# Nanobody substitutions against the exodeoxyribonuclease 7 small subunit

The target is the exodeoxyribonuclease 7 small subunit from Tissierellia: MAKEQNKDFSYEKSIARINELLEKMENDDISLSENMEYFKEAKSLIRLCNEYLSNMEKEFEVIVANDYKDNELHDEDFELN

The starting nanobody, numbered sequentially along its chain, is: EVQLVESGGGLVRAGGSLRLSCAASLRTSSYKINTMGWFRQDPGKEREFVAAIFWSIDSTSYPDSVKGRFTISKDNARNAVYLQMNNLKPEDTAVYYCAVASLYTPDAEEYDYWGQGTQVTVSS

Co-folded model of the target and the binder:
């Protein structure tokens, strides 16, 4: 169970907002300045999404490393891949 | 164009709690608030990120130093955000600032408007 996730970063809501911003930027009625504001908002949100994914990737690497330590004791005298 | 007023600071013993408030006023402004955050600062040091709420995605962010002890929340009806600070420690002593940004960010340099600050002092 993920800890305290319902108030932390929401990847699903972030992706939904990014898609909404992309639709707004494709609208022919939008001014250049409005388009730039939507782009800046989307870029900052993409940055948060990338940080989230990077943190999940690091957590997975820690889990895998711990499994290797547990399995290297003696019963497994072969290389792990 | 955006005015922020903090309140709720004060003196509290270690282990105690405080609740800070920040009210935002957008007098004749078209500025979009996408992030409201709290920062804190000791004299002679840089401002430290404490908490943020990301409005349109209804999400929050905290550094490890306060995670589990501090909670940011919003009140749409009052255009306000709150910082509930529990299990306070002497190292939490600082001036706390409310700030707003149009970007989704924990970085102080990307916040556009700042409040005046409210003092929080935690005694041993």
């Amino acid at each position: 169970m993920a800890k305290e996730q319902n108030k932390d970063f929401s990847y699903e809501k972030s992706i939904a907002r990014i898609n909404e911003l992309l639709e707004k930027m494709e609208n022919d009625d939008i001014s250049l300045s409005e388009n730039m504001e939507y782009f800046k908002e989307a870029k900052s949100l993409i940055r948060l999404c990338n940080e989230y994914l990077s943190n999940m990737e690091k957590e997975f690497e820690v889990i895998v490393a711990n499994d290797y330590k547990d399995n290297e004791l003696h019963d497994e005298d072969f290389e792990l891949n | 164009e955006v005015q922020l007023v903090e309140s709720g600071g004060g003196l509290v013993r270690a282990g105690g709690s405080l609740r800070l408030s920040c009210a935002a006023s957008l007098r004749t402004s078209s500025y979009k608030i996408n992030t409201m955050g709290w920062f804190r600062q000791d004299p002679g040091k840089e401002r430290e990120f404490v908490a943020a709420i990301f409005w349109s995605i209804d999400s929050t962010s905290y550094p490890d130093s306060v995670k589990g002890r501090f909670t940011i929340s919003k009140d749409n009806a009052r255009n306000a955000v709150y910082l509930q600070m529990n299990n306070l420690k002497p190292e939490d002593t600082a001036v706390y600032y409310c700030a707003v940004a149009s970007l989704y960010t924990p970085d102080a340099e990307e916040y556009d408007y700042w409040g005046q600050g409210t003092q929080v002092t935690v005694s041993s």

None of these binders has been made or tested, so all structures and binding effects are predictions.

## CDR2 and CDR3 against the target helices

The first design combines I57→H in CDR2 with L103→S in CDR3. With these substitutions, the binder is predicted to hold the target much more loosely. In the starting sequence, I57 rests against target K13 and L45, and L103 against target K40 and S44. The variant cannot be placed reliably, so it is only an inference that polar replacements give up useful hydrophobic contact.

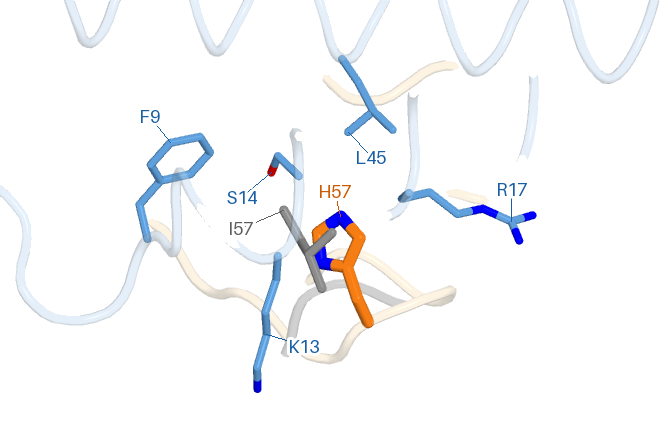
I57→H near target K13, R17 and L45, with the old side chain gray, the new one orange and target residues blue. Throughout, dashed lines are the polar contacts of just the one model drawn; only those that persist from model to model count as bonds in the text.

Predicted affinity for I57→P with S59→G, both in CDR2, drops sharply. Binder S59 normally hydrogen-bonds to the target backbone at D8 and S10 and touches F9. No dependable bound structure emerges, but glycine has no hydroxyl to offer, and proline may distort the loop.

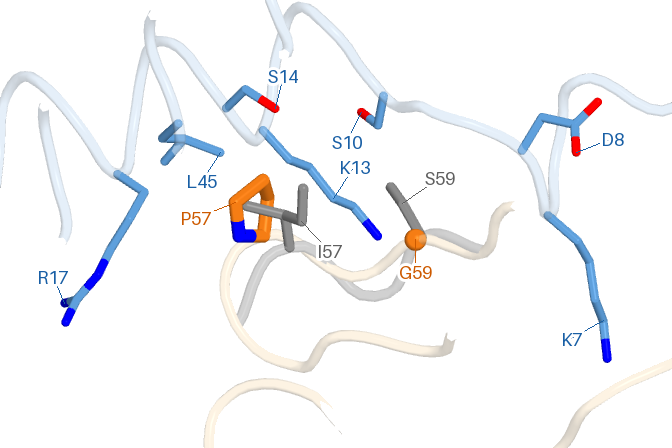
I57→P and S59→G overlaid on the earlier pose, near target D8, S10 and K13.

With N34→I in CDR1 and I57→V, the modelled complex is weaker than that of the parent sequence, the best design so far. Binder position 34 touches target E41 either way. The shorter V57 keeps target L45 but trades K13 for R17, and the salt bridge from binder D58 to target K13 disappears, which may account for the loss.

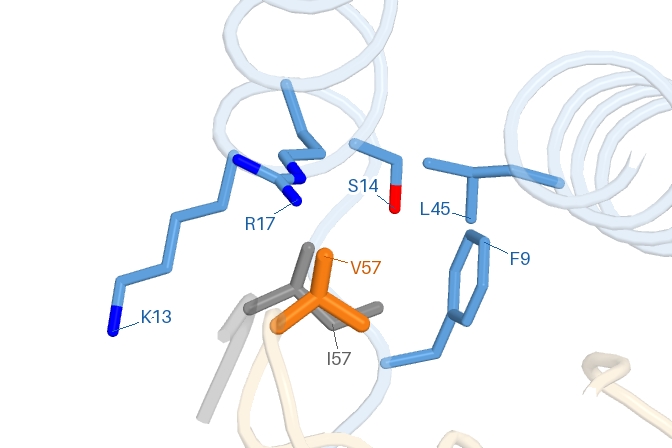
I57→V beside target K13, R17 and L45.

Once L103→K and Y104→W enter CDR3, the binder is expected to bind far more loosely. Binder Y104 lies against target E41, S44, L45 and L48, hydrogen-bonding to E41 and, through its backbone, to S44. The variant has no trustworthy pose. Tryptophan may fit that site poorly, and lysine would bring positive charge near target K40.

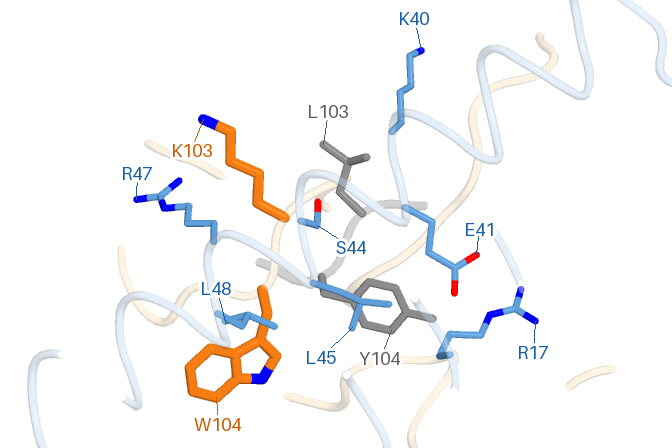
Y104→W and L103→K among target K40, E41, S44 and L48.

## CDR1, CDR2 and the surface around target R17 and E41

Predicted affinity goes up for K32→R in CDR1 with S56→I in CDR2. Binder K32 merely sits near the like-charged target R17. Arginine shares that drawback but forms a salt bridge with target E41, hydrogen-bonds to the E37 backbone and touches Y38. Where binder S56 only grazes target R17 and E41, isoleucine settles against R17, whose long side chain offers some nonpolar surface. Either substitution could be responsible, and both enter the parent sequence.

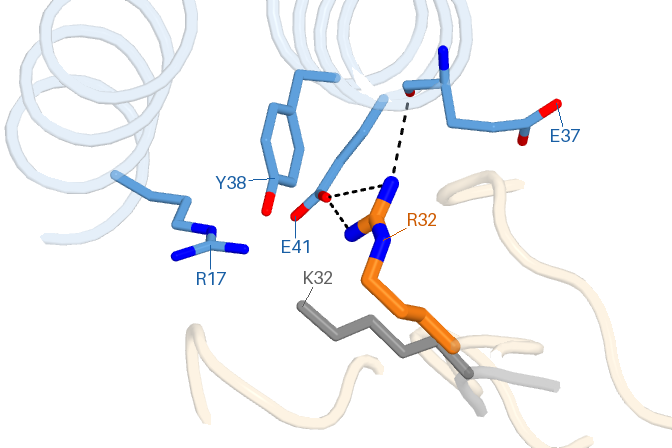
K32→R with target R17, E37, Y38 and E41.

The complex carrying N34→I and I57→F is computed to be less tight than the new parent's. I34 still touches target E41 but cannot make asparagine's hydrogen bond. F57 keeps target K13 and L45 while exchanging F9 for R17. The binder moves, perhaps to accommodate the ring, and its S59 loses the bond to target S10, although Y104 gains contacts with target S44 and R47.

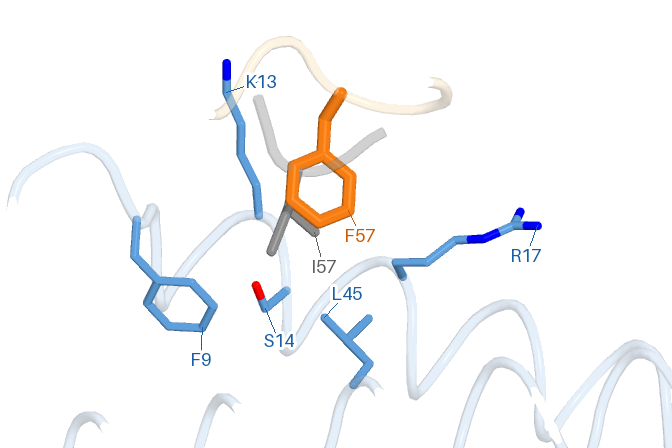
I57→F among target F9, K13, R17 and L45.

## The target's N-terminal loop and neighbouring helices

With N34→I plus F54→Y and T60→Y in CDR2, the binder is predicted to bind more tightly. Y54 keeps the contact with target L48 and adds F9. Y60 lies along target K7 and D8, and its backbone pairs with F9, where threonine's paired with K7. I34 again gives up the hydrogen bond to target E41. Broader coverage of the loop plausibly explains the gain, though no substitution is isolated. All three are carried forward.

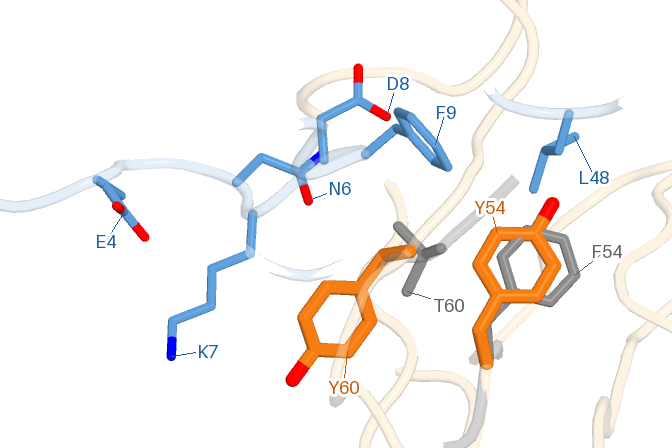
T60→Y and F54→Y with target K7, D8, F9 and L48.

Computed affinity falls steeply for S59→Y with T105→E in CDR3. Tyrosine leans on target D8 and F9 but gives up serine's bond to the S10 backbone. Binder T105 hardly reaches target R47, whereas glutamate meets target L48 and sits near the like-charged E51. The binder also repositions, separating its Y54 from target F9 and its I57 from target S14 and R17. Both bulk and repulsion may contribute.

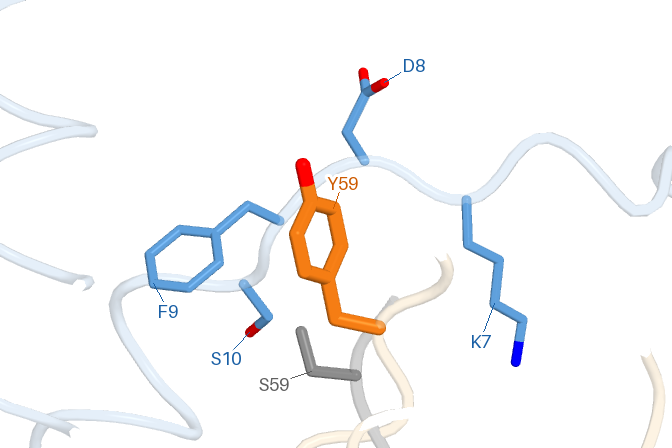
S59→Y beside target D8, F9 and S10.

Pairing S61→A in CDR2 with Y104→T gives a predicted complex far weaker than the parent's. No reliable arrangement is found. Binder S61 only brushes target D8 and F9, so the likelier cause is that threonine is too short to replace the tyrosine across target E41, S44 and L45.

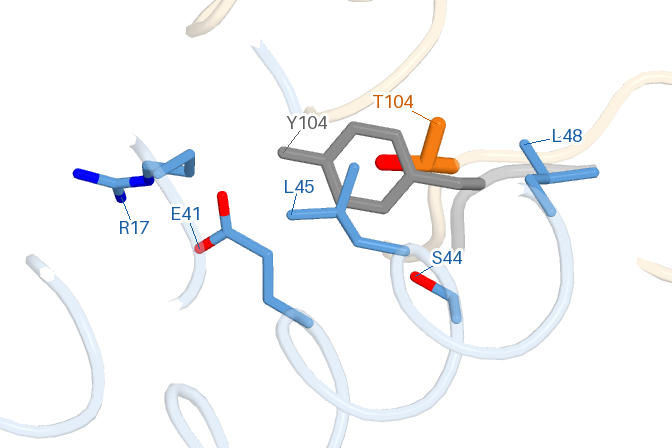
Y104→T facing target E41, S44 and L45.

After I57→S and Y60→D, the binder is expected to hold on much more loosely. Its position on the target is uncertain. Serine presumably sacrifices the nonpolar contact of I57 with target S14 and R17, while aspartate replaces the ring along target K7 and D8 with a charge that D8 could repel.

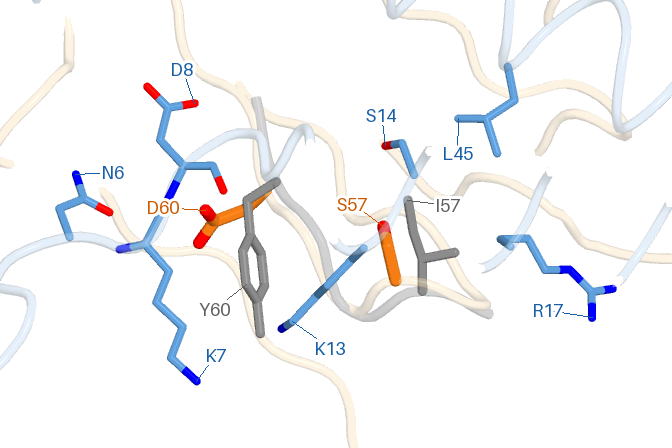
Y60→D and I57→S overlaid on the earlier pose, near target K7, D8, S14 and R17.

Predicted affinity for S59→E with Y60→F goes down. E59 touches target S10 and forms a salt bridge with K13, but serine's bond to the S10 backbone goes, as does the bond from binder D58's backbone to target K13. F60 only skims target D8 and F9, without tyrosine's backbone pairing. The new charge pair apparently cannot cover those losses.

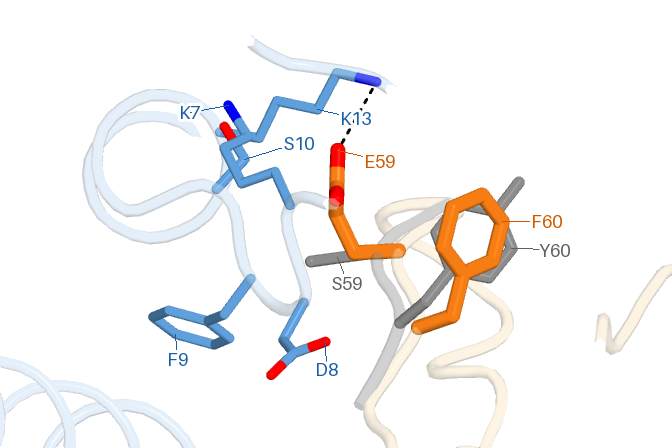
S59→E and Y60→F with target D8, F9, S10 and K13.

The modelled complex with R32→H, I56→L and T105→S is much less tight than the parent's. The shorter, mostly neutral histidine makes no lasting contact, so the salt bridge to target E41 is gone. L56 only grazes target R17, where isoleucine sat against it, and position 105 remains marginal beside target R47. A new hydrogen bond from binder S102 to target K40 does not appear to compensate.

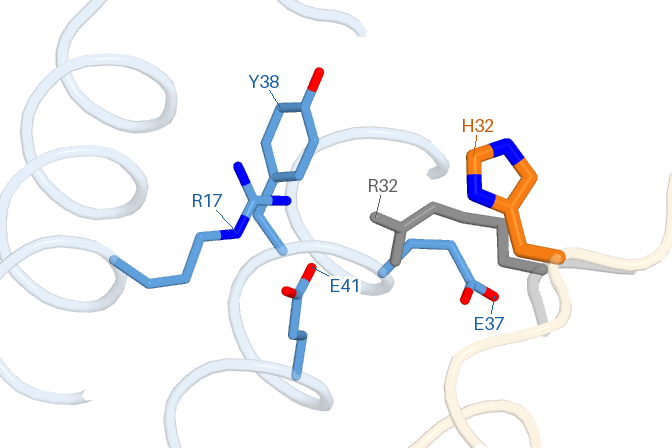
R32→H near target R17, E37 and E41.

With R32→Y, Y54→W and Y104→D, the binder is predicted to bind far more loosely. There is no credible pose to inspect. Chemically, the design removes the positive partner of target E41, puts a negative charge near that same glutamate, and enlarges the ring that meets target F9 and L48. Any of these could hurt.

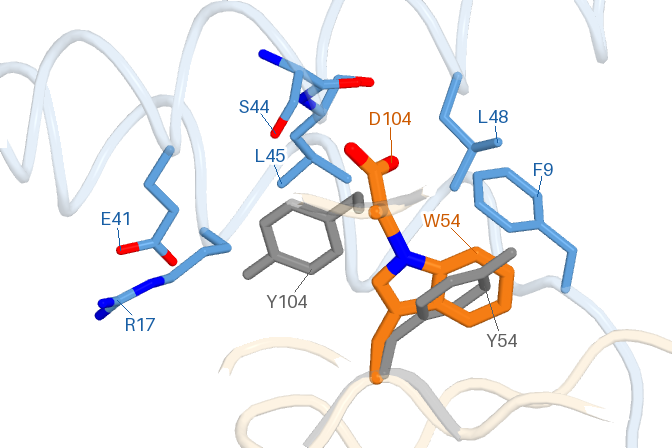
Y104→D and Y54→W overlaid on the earlier pose, near target F9, E41 and L48.

## CDR3 near target L48 and E51

Expected affinity for I56→V with T105→V drops a long way. The local contacts do not explain it, since V56 still meets target R17 and V105 reaches target L48, where threonine only brushed R47. The cause may be the accompanying movement of the binder, in which Y54, I57 and D58 lose contacts with target F9, S14 and K13, respectively.

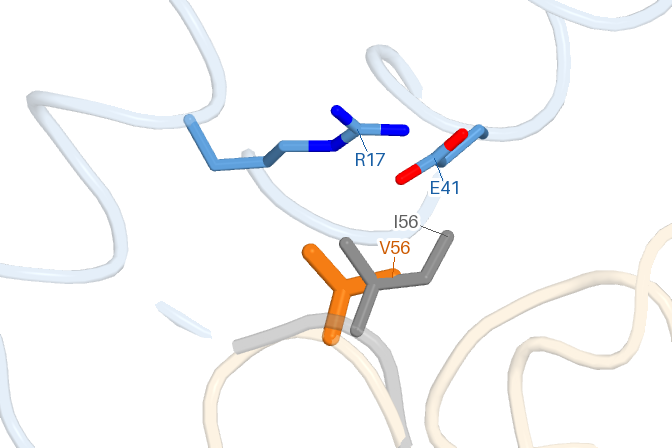
I56→V beside target R17 and E41.

The complex with P106→Y and D107→H in CDR3 is predicted to be tighter than the parent's. Proline scarcely reaches target L48, and aspartate has no stable partner. Y106 now covers target L48 and E51, both new side chains hydrogen-bond to E51, and binder Y104 regains target L48. Removing an acid near target E51 may also help. The pair joins the parent sequence, with their separate contributions unresolved.

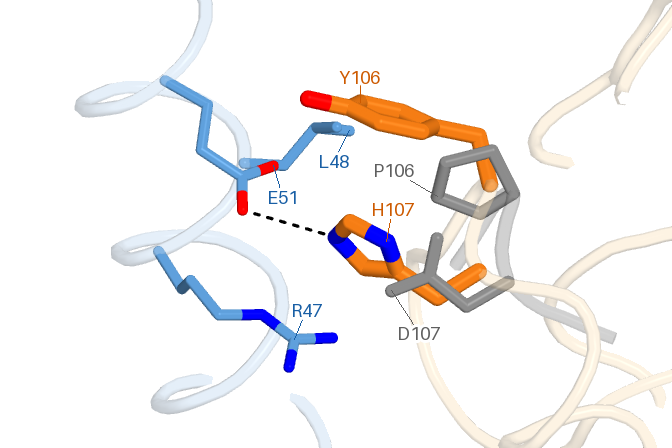
P106→Y and D107→H with target R47, L48 and E51.

## Across the CDR2 and CDR3 contact surface

Once I57→F and Y60→T are introduced, the binder is modelled as binding more loosely. F57 adds target K13 and L45 to the existing S14 and R17 contacts, but binder D58 loses its backbone bond to K13. T60 only grazes target N6, giving up tyrosine's contacts and backbone pairing along K7 to F9. Extra helix contact seems a poor trade for that hold on the loop.

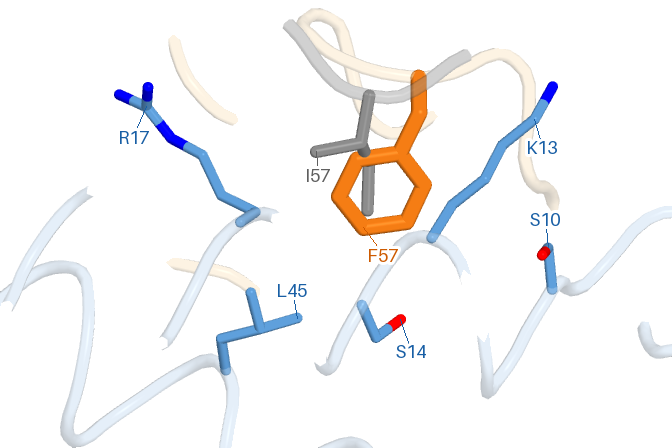
I57→F among target K13, S14, R17 and L45.

Predicted affinity goes down for I57→V with Y60→D. Valine keeps target R17 but loses S14. D60 retains backbone pairing with target F9, yet loses the K7 contact and the pairing with D8, whose negative charge now lies close to its own. Reduced contact and repulsion probably outweigh a new bond from binder S59 to the target D8 backbone.

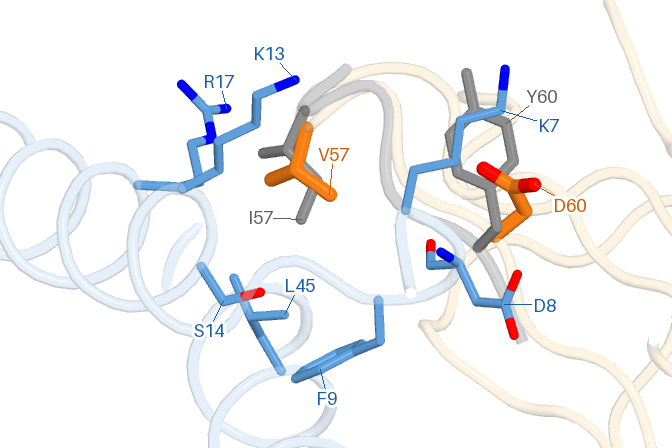
Y60→D and I57→V with target D8, F9, S14 and R17.

Combining Y54→D, I56→Q and Y104→M yields a computed complex much weaker than the parent's. The binder finds no convincing placement. Polar residues would replace the surfaces that meet target F9, L48 and R17, and methionine cannot reproduce tyrosine's hydrogen bond to target E41, so several causes are plausible.

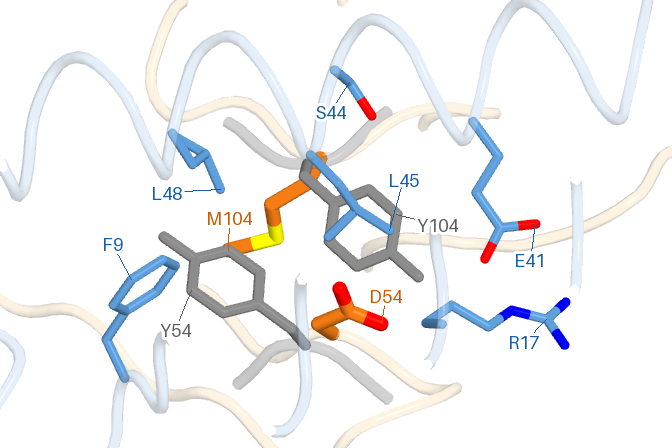
Y104→M and Y54→D near target F9, E41 and L48.

With S59→I, L103→I and Y106→F, the binder is expected to bind much more loosely. I59 touches target F9, S10 and K13, I103 adds target K40 to S44, and F106 stays against target L48 and E51. However, the hydroxyl bonds to target S10 and E51 vanish, and the binder resettles, losing contacts at Y54, I57 and D58. Added nonpolar contact apparently does not replace them.

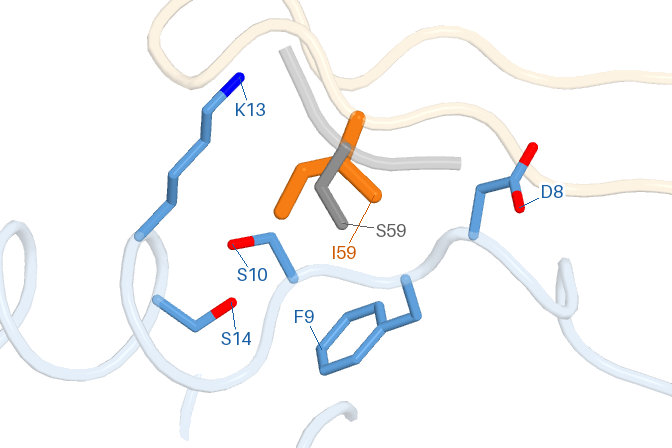
S59→I beside target F9, S10 and K13.

## The interface as a whole

The best design overall carries K32→R, N34→I, F54→Y, S56→I, T60→Y, P106→Y and D107→H. Its interface is modelled with confidence, and it is predicted to bind far more tightly than the starting nanobody.

Its sequence is: EVQLVESGGGLVRAGGSLRLSCAASLRTSSYRIITMGWFRQDPGKEREFVAAIYWIIDSYSYPDSVKGRFTISKDNARNAVYLQMNNLKPEDTAVYYCAVASLYTYHAEEYDYWGQGTQVTVSS

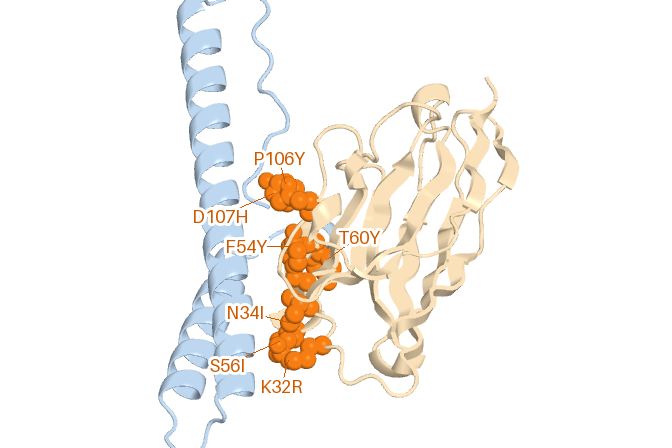
The final complex, with the target pale blue, the binder pale orange and side chains that differ from the start as orange spheres.

Along the target helix from E41 to E51, the predictions favor side chains that combine surface coverage with hydrogen bonding. Binder Y104 spans target E41 to L48, and every design replacing it loses a reliable pose, though always alongside other substitutions. Binder Y106 and H107 supply hydrogen bonds to target E51. Binder R32 offers a long, positive side chain to target E41, while the unchanged E110 pairs with target R47.

In CDR2, the predictions favor isoleucines at 56 and 57 against target R17, tyrosine at 54 between target F9 and L48, a small hydroxyl at 59 for the target S10 backbone, and tyrosine at 60 along the target loop. The case for binder I34 in CDR1 is less clear, since it appears in both stronger and weaker predicted complexes.

The same results argue against acids near target D8, E41 or E51, larger residues at binder position 59, and polar replacements at 57. Even conservative substitutions deserve caution, because several designs gain local contacts yet lose predicted affinity as CDR2 gives up others.